Student: The target is a flavin reductase family protein. Where does the nanobody sit on it?

Target: MTDMATAPHRDRTGVWRSVAGVSVLTCGAAGQAHGVTVSTLAVASLRPLMVSVALRRGSRGLSALLRCGLFAANGLSDRQAGLARHFARSDRADGWDRPGSAGLCDGRTSCGAPLLRDTVGWLECRVERTIAVGDHELVLARVLAARAGAGPPLLTTADLAPTGVHDADA

Starting nanobody: QVQLVESGGGLVQPGGSLRLSCAASGFTFSEYIMTWVRQAPGKGPEWIAVITSGGYIHRTDSTKGRFTISRDNAKNTLYLQMTSLKPEDTALYYCAKGPPTDGKFAYRGPGTQVTVSS

The two are predicted to dock like this:
Amino acid sequence: MTDMATAPHRDRTGVWRSVAGVSVLTCGAAGQAHGVTVSTLAVASLRPLMVSVALRRGSRGLSALLRCGLFAANGLSDRQAGLARHFARSDRADGWDRPGSAGLCDGRTSCGAPLLRDTVGWLECRVERTIAVGDHELVLARVLAARAGAGPPLLTTADLAPTGVHDADA
Amino acid sequence: QVQLVESGGGLVQPGGSLRLSCAASGFTFSEYIMTWVRQAPGKGPEWIAVITSGGYIHRTDSTKGRFTISRDNAKNTLYLQMTSLKPEDTALYYCAKGPPTDGKFAYRGPGTQVTVSS
Repeated sequence: MTDMATAPHRDRTGVWRSVAGVSVLTCGAAGQAHGVTVSTLAVASLRPLMVSVALRRGSRGLSALLRCGLFAANGLSDRQAGLARHFARSDRADGWDRPGSAGLCDGRTSCGAPLLRDTVGWLECRVERTIAVGDHELVLARVLAARAGAGPPLLTTADLAPTGVHDADA
Repeated sequence: QVQLVESGGGLVQPGGSLRLSCAASGFTFSEYIMTWVRQAPGKGPEWIAVITSGGYIHRTDSTKGRFTISRDNAKNTLYLQMTSLKPEDTALYYCAKGPPTDGKFAYRGPGTQVTVSS
């Protein structure tokens, strides 16, 4: 897969599927992958193609994105509510991309962001800046690549707090 | 054109302090995440601290408590206050626009040398 083949302008279905509902943001070096469930991921710009996501100051998710700079946003399917709950936990473990772990990892994007298996789509994103919004940082990231998957998206977080709204540590 | 120019490095004894500055131009400094990075001889780059436009800070564990990143958006200047310096802090220190990404920083300065020795 090349950057030219997955350019954001050429896979708009992957973009819209990845922001349609509940997503997991994933980042980190090999063997150290971090994931965090969000429901605040949105398209913020079309030219350049950018997304926004609000993350609470002091959260592990915000620290990971700022440390890594590169992340994937994985749109979860309606069969993945369990993953949504898992990655929403404050005590969620890193390193789910290691061989012999639960088999959650589906490789990495061309720039190196770890991917979750069987999602409805994903975005490869590079953090550019943030805007302070009360007790949150609104992270603004450029979309580098997008891929559509299959199946219906997980549309609700009614029983999951968005990262940074109700969760002191996510 | 993005320009970043570091200053404030030099020779210092173990236990000493230095304040590094990074003068920025060619972009709207106040809107961007800024990073301090160091590169010791024979090693790859190591990010030290990241500061958002609004002042939120994330540091590596090794700089926690000894190195403090700050910014003055009115002066387009990024700072690194270093205290309790150790010989292992000897490195070329440079600032970069944006968070650590891709293993290399597309917009960085030429750096300022910090040497910690007796």

Tutor: Across a helix carrying target Leu62, Ser63, Leu66 and Arg67, strands bearing Arg126 to Thr130 and Glu137, and nearby loops. Numbering is sequential along each chain, with no antibody scheme. Every structure and binding effect here is computed, not measured.

Student: Binder CDR3's Thr101 grazes target Cys68, Gly69, Leu70 and Arg126, while Asp102 forms a salt bridge with that arginine. What's the binding verdict on Thr101Phe with Asp102Arg?

Tutor: Favorable: stronger predicted binding, making this variant the incumbent, the design we build on. Phe101 rests against target Cys111, Arg126 and Leu144, and Arg102 against target Cys111. Binder Thr52 and His58 gain contacts too. Burying the ring may outweigh the lost salt bridge, but neither mutation is isolated here.

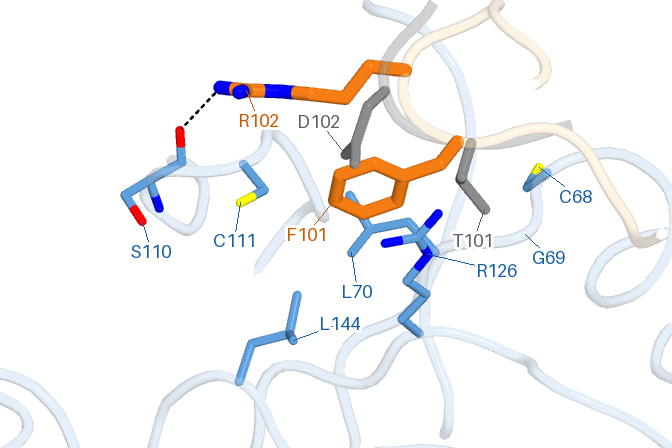
Thr101Phe and Asp102Arg near target Cys111, Arg126 and Leu144, with old side chains gray, new ones orange and target residues blue. Each close-up shows one of several predicted models, with close polar atoms joined by dashes; the description keeps to bonds found in a majority of the models.

Student: CDR2's Tyr56 touches target Arg57, Gly58, Leu62, Leu66 and Glu137, hydrogen-bonding to Ser63 and the Gly58 backbone. Phe101 sits as you describe. Would Tyr56Ser with Phe101Thr be a stronger or weaker candidate?

Tutor: Far weaker, the prediction suggests, so the incumbent stays. The nanobody can't be placed reliably, perhaps because both rings give way to small polar groups.

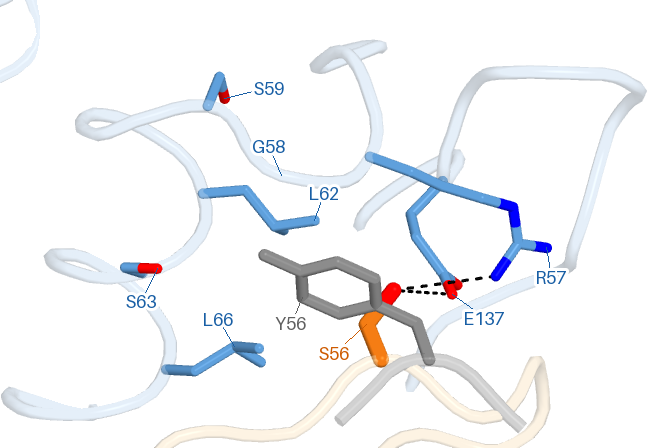
Tyr56Ser beside target Arg57, Leu62, Leu66 and Glu137.

Student: CDR1's Glu31 forms a salt bridge with target Arg129. CDR2's Thr52 touches target Leu66 and hydrogen-bonds to Glu137. Should I worry about Glu31Tyr with Thr52Glu?

Tutor: Yes, binding is predicted to worsen greatly, with no trustworthy pose. Losing the salt bridge could hurt, as could bringing a negative charge near target Glu137.

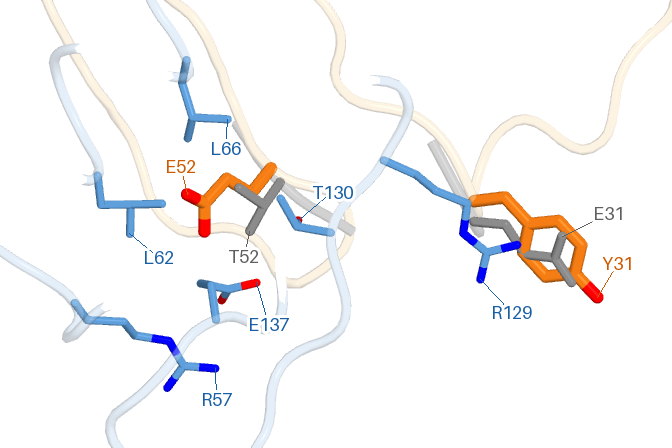
Glu31Tyr and Thr52Glu with target Leu66, Arg129 and Glu137.

Student: CDR1's Ile33 leans on target Arg129. Say whether Ile33Gln raises binding.

Tutor: It does in the prediction, and this becomes the incumbent. Gln33 only brushes target Leu66. Binder Pro99 shifts from target Gly69 to Glu128, binder Pro100 gains packing against target Cys68 and Gly69, and Thr52 loses its hydrogen bond to target Glu137. CDR3 may settle better, though the glutamine's own contacts don't explain the gain.

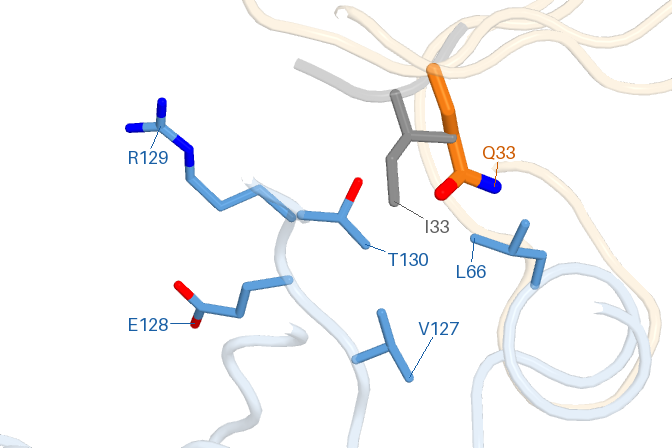
Ile33Gln near target Leu66, Glu128 and Arg129.

Student: Binder Tyr56 still spans target Arg57, Gly58, Leu62, Leu66 and Glu137. Label Tyr56Ser alone as gain, loss or neutral.

Tutor: A predicted loss, so it isn't kept. Ser56 hydrogen-bonds to target Arg57 and Glu137, and binder His58 picks up target Gly58 and Leu62. These contacts apparently can't replace the ring's broad coverage of the helix leucines.

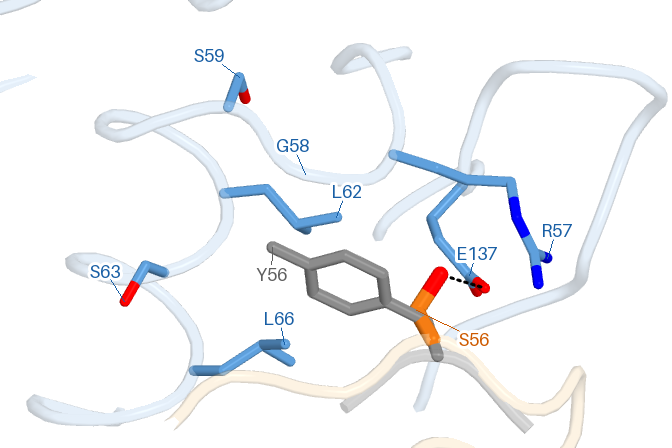
Tyr56Ser among target Arg57, Gly58, Leu62 and Glu137.

Student: With Gln33 in place, Tyr56 covers those leucines and Phe101 meets target Cys111, Arg126 and Leu144. What's the verdict on Tyr56Ser with Phe101Thr now?

Tutor: Unfavorable: much weaker predicted binding, and no dependable placement. Tyr56Ser alone is milder, which suggests Phe101 provides support that threonine can't.

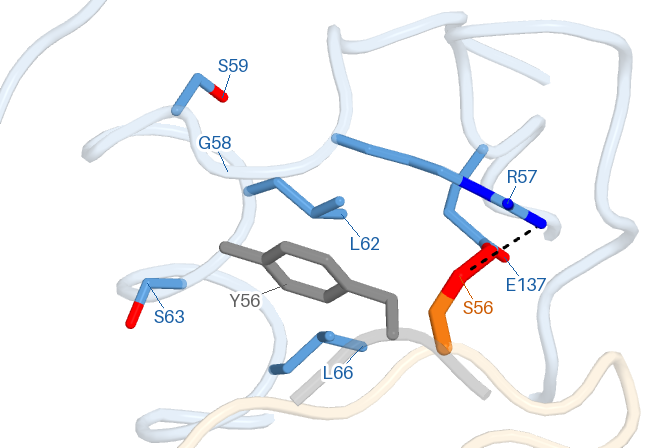
Tyr56Ser with target Leu62, Ser63 and Leu66.

Student: Near Tyr56 and the leucines it covers, binder His58 touches target Arg67 and hydrogen-bonds to Ser63. Would Tyr56Arg with His58Phe be stronger or weaker?

Tutor: Much weaker, it seems, and the predicted pose is uncertain. Arginine might repel target Arg57, and phenylalanine can't make histidine's hydrogen bond, but their effects can't be separated.

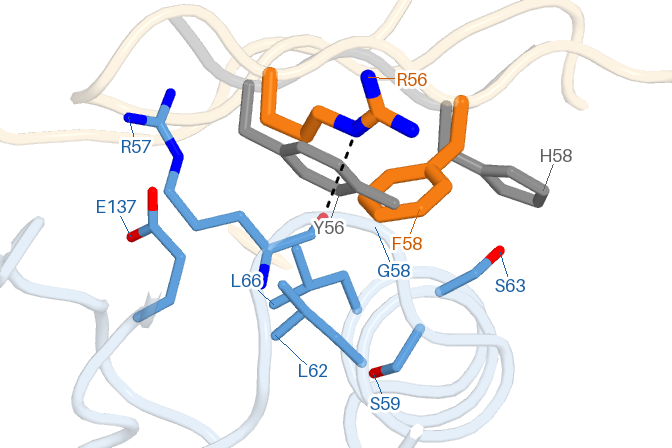
Tyr56Arg and His58Phe near target Arg57, Ser63 and Leu66.

Student: In CDR2, Val50 rests on target Leu66, and Ser53 just reaches target Thr130. Could Val50Ala with Ser53Thr wreck binding?

Tutor: Yes, it is predicted to worsen sharply. Thr53 hydrogen-bonds to the target's Thr130 backbone, but Ala50 makes no lasting contact. Binder Thr52 loses target Leu66, while binder His58 trades target Ser63 for Leu66. Disturbed packing around that leucine is a plausible cause, with either mutation responsible.

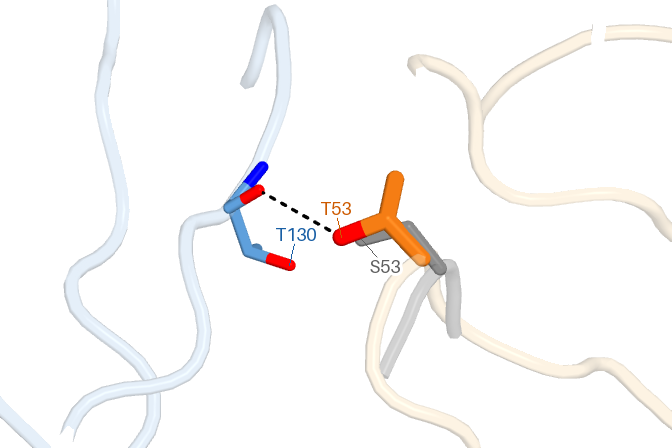
Ser53Thr beside target Thr130.

Student: Binder Tyr56 covers target Leu62 and Leu66 and hydrogen-bonds to the Gly58 backbone. Say whether Tyr56Val raises binding.

Tutor: It doesn't; it lowers predicted binding greatly. Val56 retains only target Arg57 and Glu137. It seems too short to reach the leucines, and it lacks serine's hydrogen-bonding hydroxyl, which may explain why it fares worse than serine.

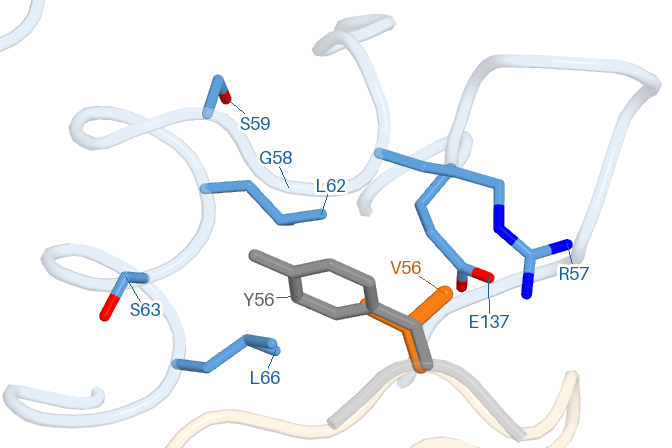
Tyr56Val with target Arg57, Leu62, Leu66 and Glu137.

Student: Tyr56 lies against the target helix, and Phe101 against target Cys111, Arg126 and Leu144. Is Tyr56Leu with Phe101Asp a gain, a loss or neutral?

Tutor: A large predicted loss, without a credible pose. Leucine lacks the ring and hydroxyl. Aspartate could in principle pair with target Arg126, but probably suits the nonpolar neighbors poorly.

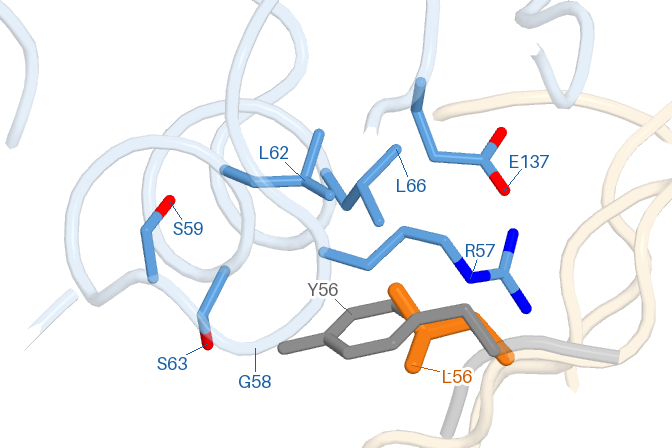
Tyr56Leu near target Gly58, Leu62 and Leu66.

Student: Starting from those same rings and contacts, what's the verdict on Tyr56Lys with Phe101Met?

Tutor: Unfavorable: far weaker computed binding, with the placement unresolved. Flexible chains may substitute poorly for flat rings, and lysine would bring positive charge near target Arg57.

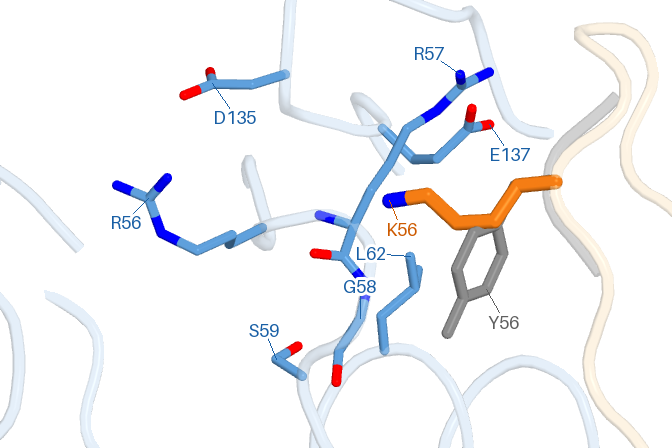
Tyr56Lys, laid onto the earlier design's pose, near target Arg57, Asp135 and Glu137.

Student: CDR1's Tyr32 has no consistent target contact, while binder His58 touches target Arg67 and hydrogen-bonds to Ser63. Would Tyr32Arg with His58Ser be a stronger or weaker candidate?

Tutor: Stronger, by the prediction, and it becomes the incumbent. Ser58 keeps the bond to target Ser63 but gives up the packing, while Arg32 lies near the like charge of target Arg129. These contacts don't explain the improvement, and neither mutation can take sole credit.

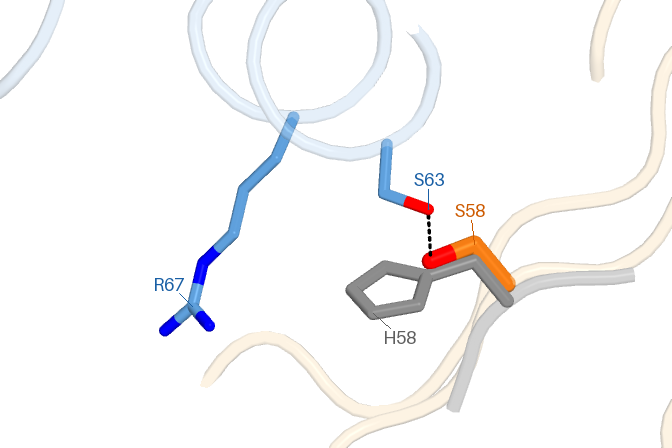
His58Ser beside target Ser63 and Arg67.

Student: Binder Thr52 sits against target Leu66 and Glu137, and CDR3's Pro99 against target Val127 and Glu128. Should Thr52Lys with Pro99Tyr worry me?

Tutor: Yes, binding is expected to fall steeply, and no reliable pose emerges. Although lysine could pair with target Glu137, both replacements are larger and may crowd the interface.

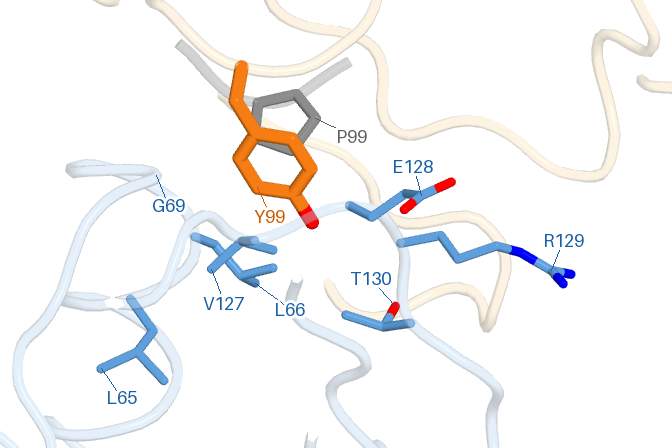
Pro99Tyr, laid onto the earlier design's pose, near target Leu66, Val127 and Glu128.

Student: Pro99 rests on that target strand, and Phe101 on target Cys111, Arg126 and Leu144. Say whether Pro99Met with Phe101Gln raises binding.

Tutor: It doesn't; modelled binding drops a long way. Met99 keeps only target Val127, and Gln101 merely skims target Arg126. Binder Arg102 gains a hydrogen bond to the target's Ser110 backbone, but CDR2 loses those to target Thr130 and Arg57. Poorer CDR3 packing may unsettle the neighboring loop.

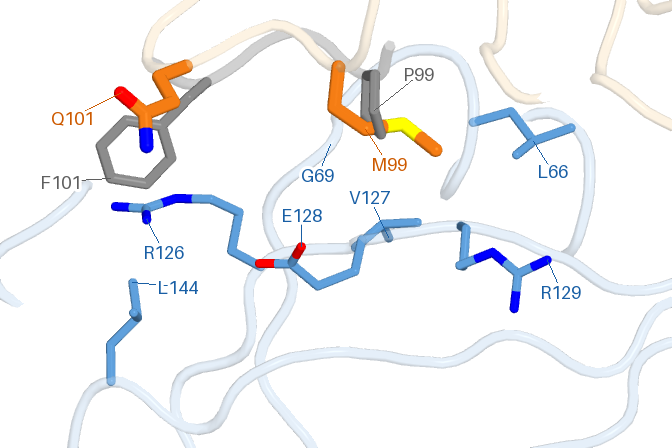
Pro99Met and Phe101Gln with target Arg126, Val127, Glu128 and Leu144.

Student: The backbone of CDR2's Gly54 hydrogen-bonds to target Arg57, and CDR3's Pro100 nestles against target Arg67, Cys68 and Gly69. Label Gly54Ser with Pro100Val as gain, loss or neutral.

Tutor: A large predicted loss. Ser54 hydrogen-bonds to target Thr130 and Glu137, but Val100 retains only target Cys68, and binder Tyr56 loses its bond to target Ser63. Glycine's freedom or proline's rigidity may matter more than the added hydrogen bonds.

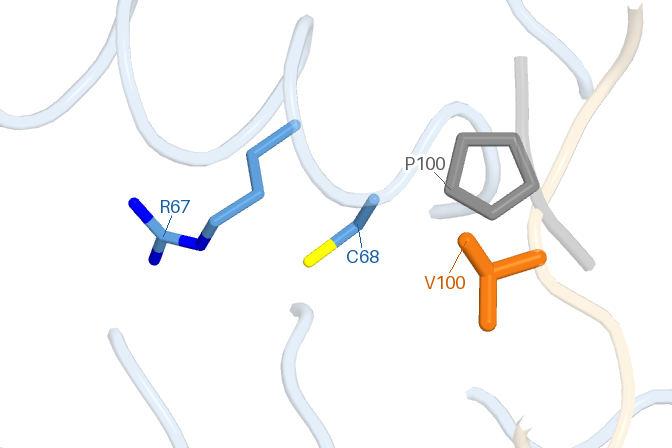
Pro100Val beside target Arg67 and Cys68, with the old binder laid onto the new pose.

Student: Which design comes out best overall?

Tutor: The one carrying Tyr32Arg, Ile33Gln, His58Ser, Thr101Phe and Asp102Arg. It ranks far above the start, with a confidently predicted interface in which Gln33 hydrogen-bonds to the target's Leu66 backbone.

Final nanobody: QVQLVESGGGLVQPGGSLRLSCAASGFTFSERQMTWVRQAPGKGPEWIAVITSGGYISRTDSTKGRFTISRDNAKNTLYLQMTSLKPEDTALYYCAKGPPFRGKFAYRGPGTQVTVSS

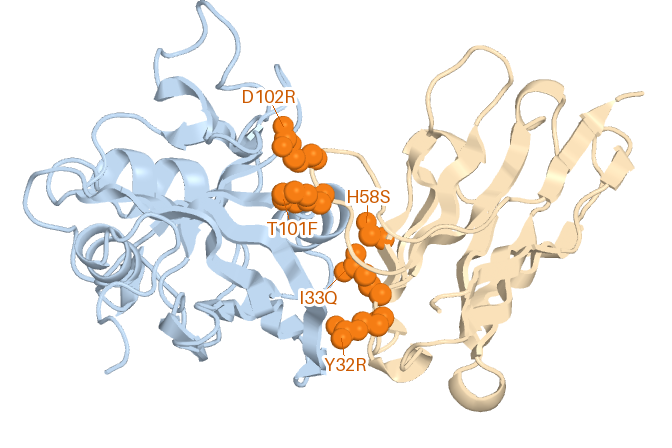
The final complex, with the target pale blue, the binder pale orange and side chains that differ from the start as orange spheres.

Student: So what does this target want from a binder?

Tutor: The predictions favor two aromatic anchors. Binder Tyr56 covers target Leu62 and Leu66 while hydrogen-bonding to Gly58 and Ser63, and single mutations support its importance. Binder Phe101 covers target Cys111, Arg126 and Leu144.

Around them, the favored design has compact Val50 and Thr52 against target Leu66, small Ser53 and Gly54 making hydrogen bonds, Pro99 and Pro100 fitting against the target's strand and helix end, and framework Trp47 on target Arg67. Polar glutamine is preferred to isoleucine at binder position 33, and serine at 58 suffices to reach target Ser63.

The predictions disfavor replacing either anchor with the nonaromatic residues tried. Variants that put a long charged side chain at binder position 52, shrink Val50 or replace either proline also fare poorly, though that evidence comes from paired mutations. New hydrogen bonds don't reliably make up for lost packing.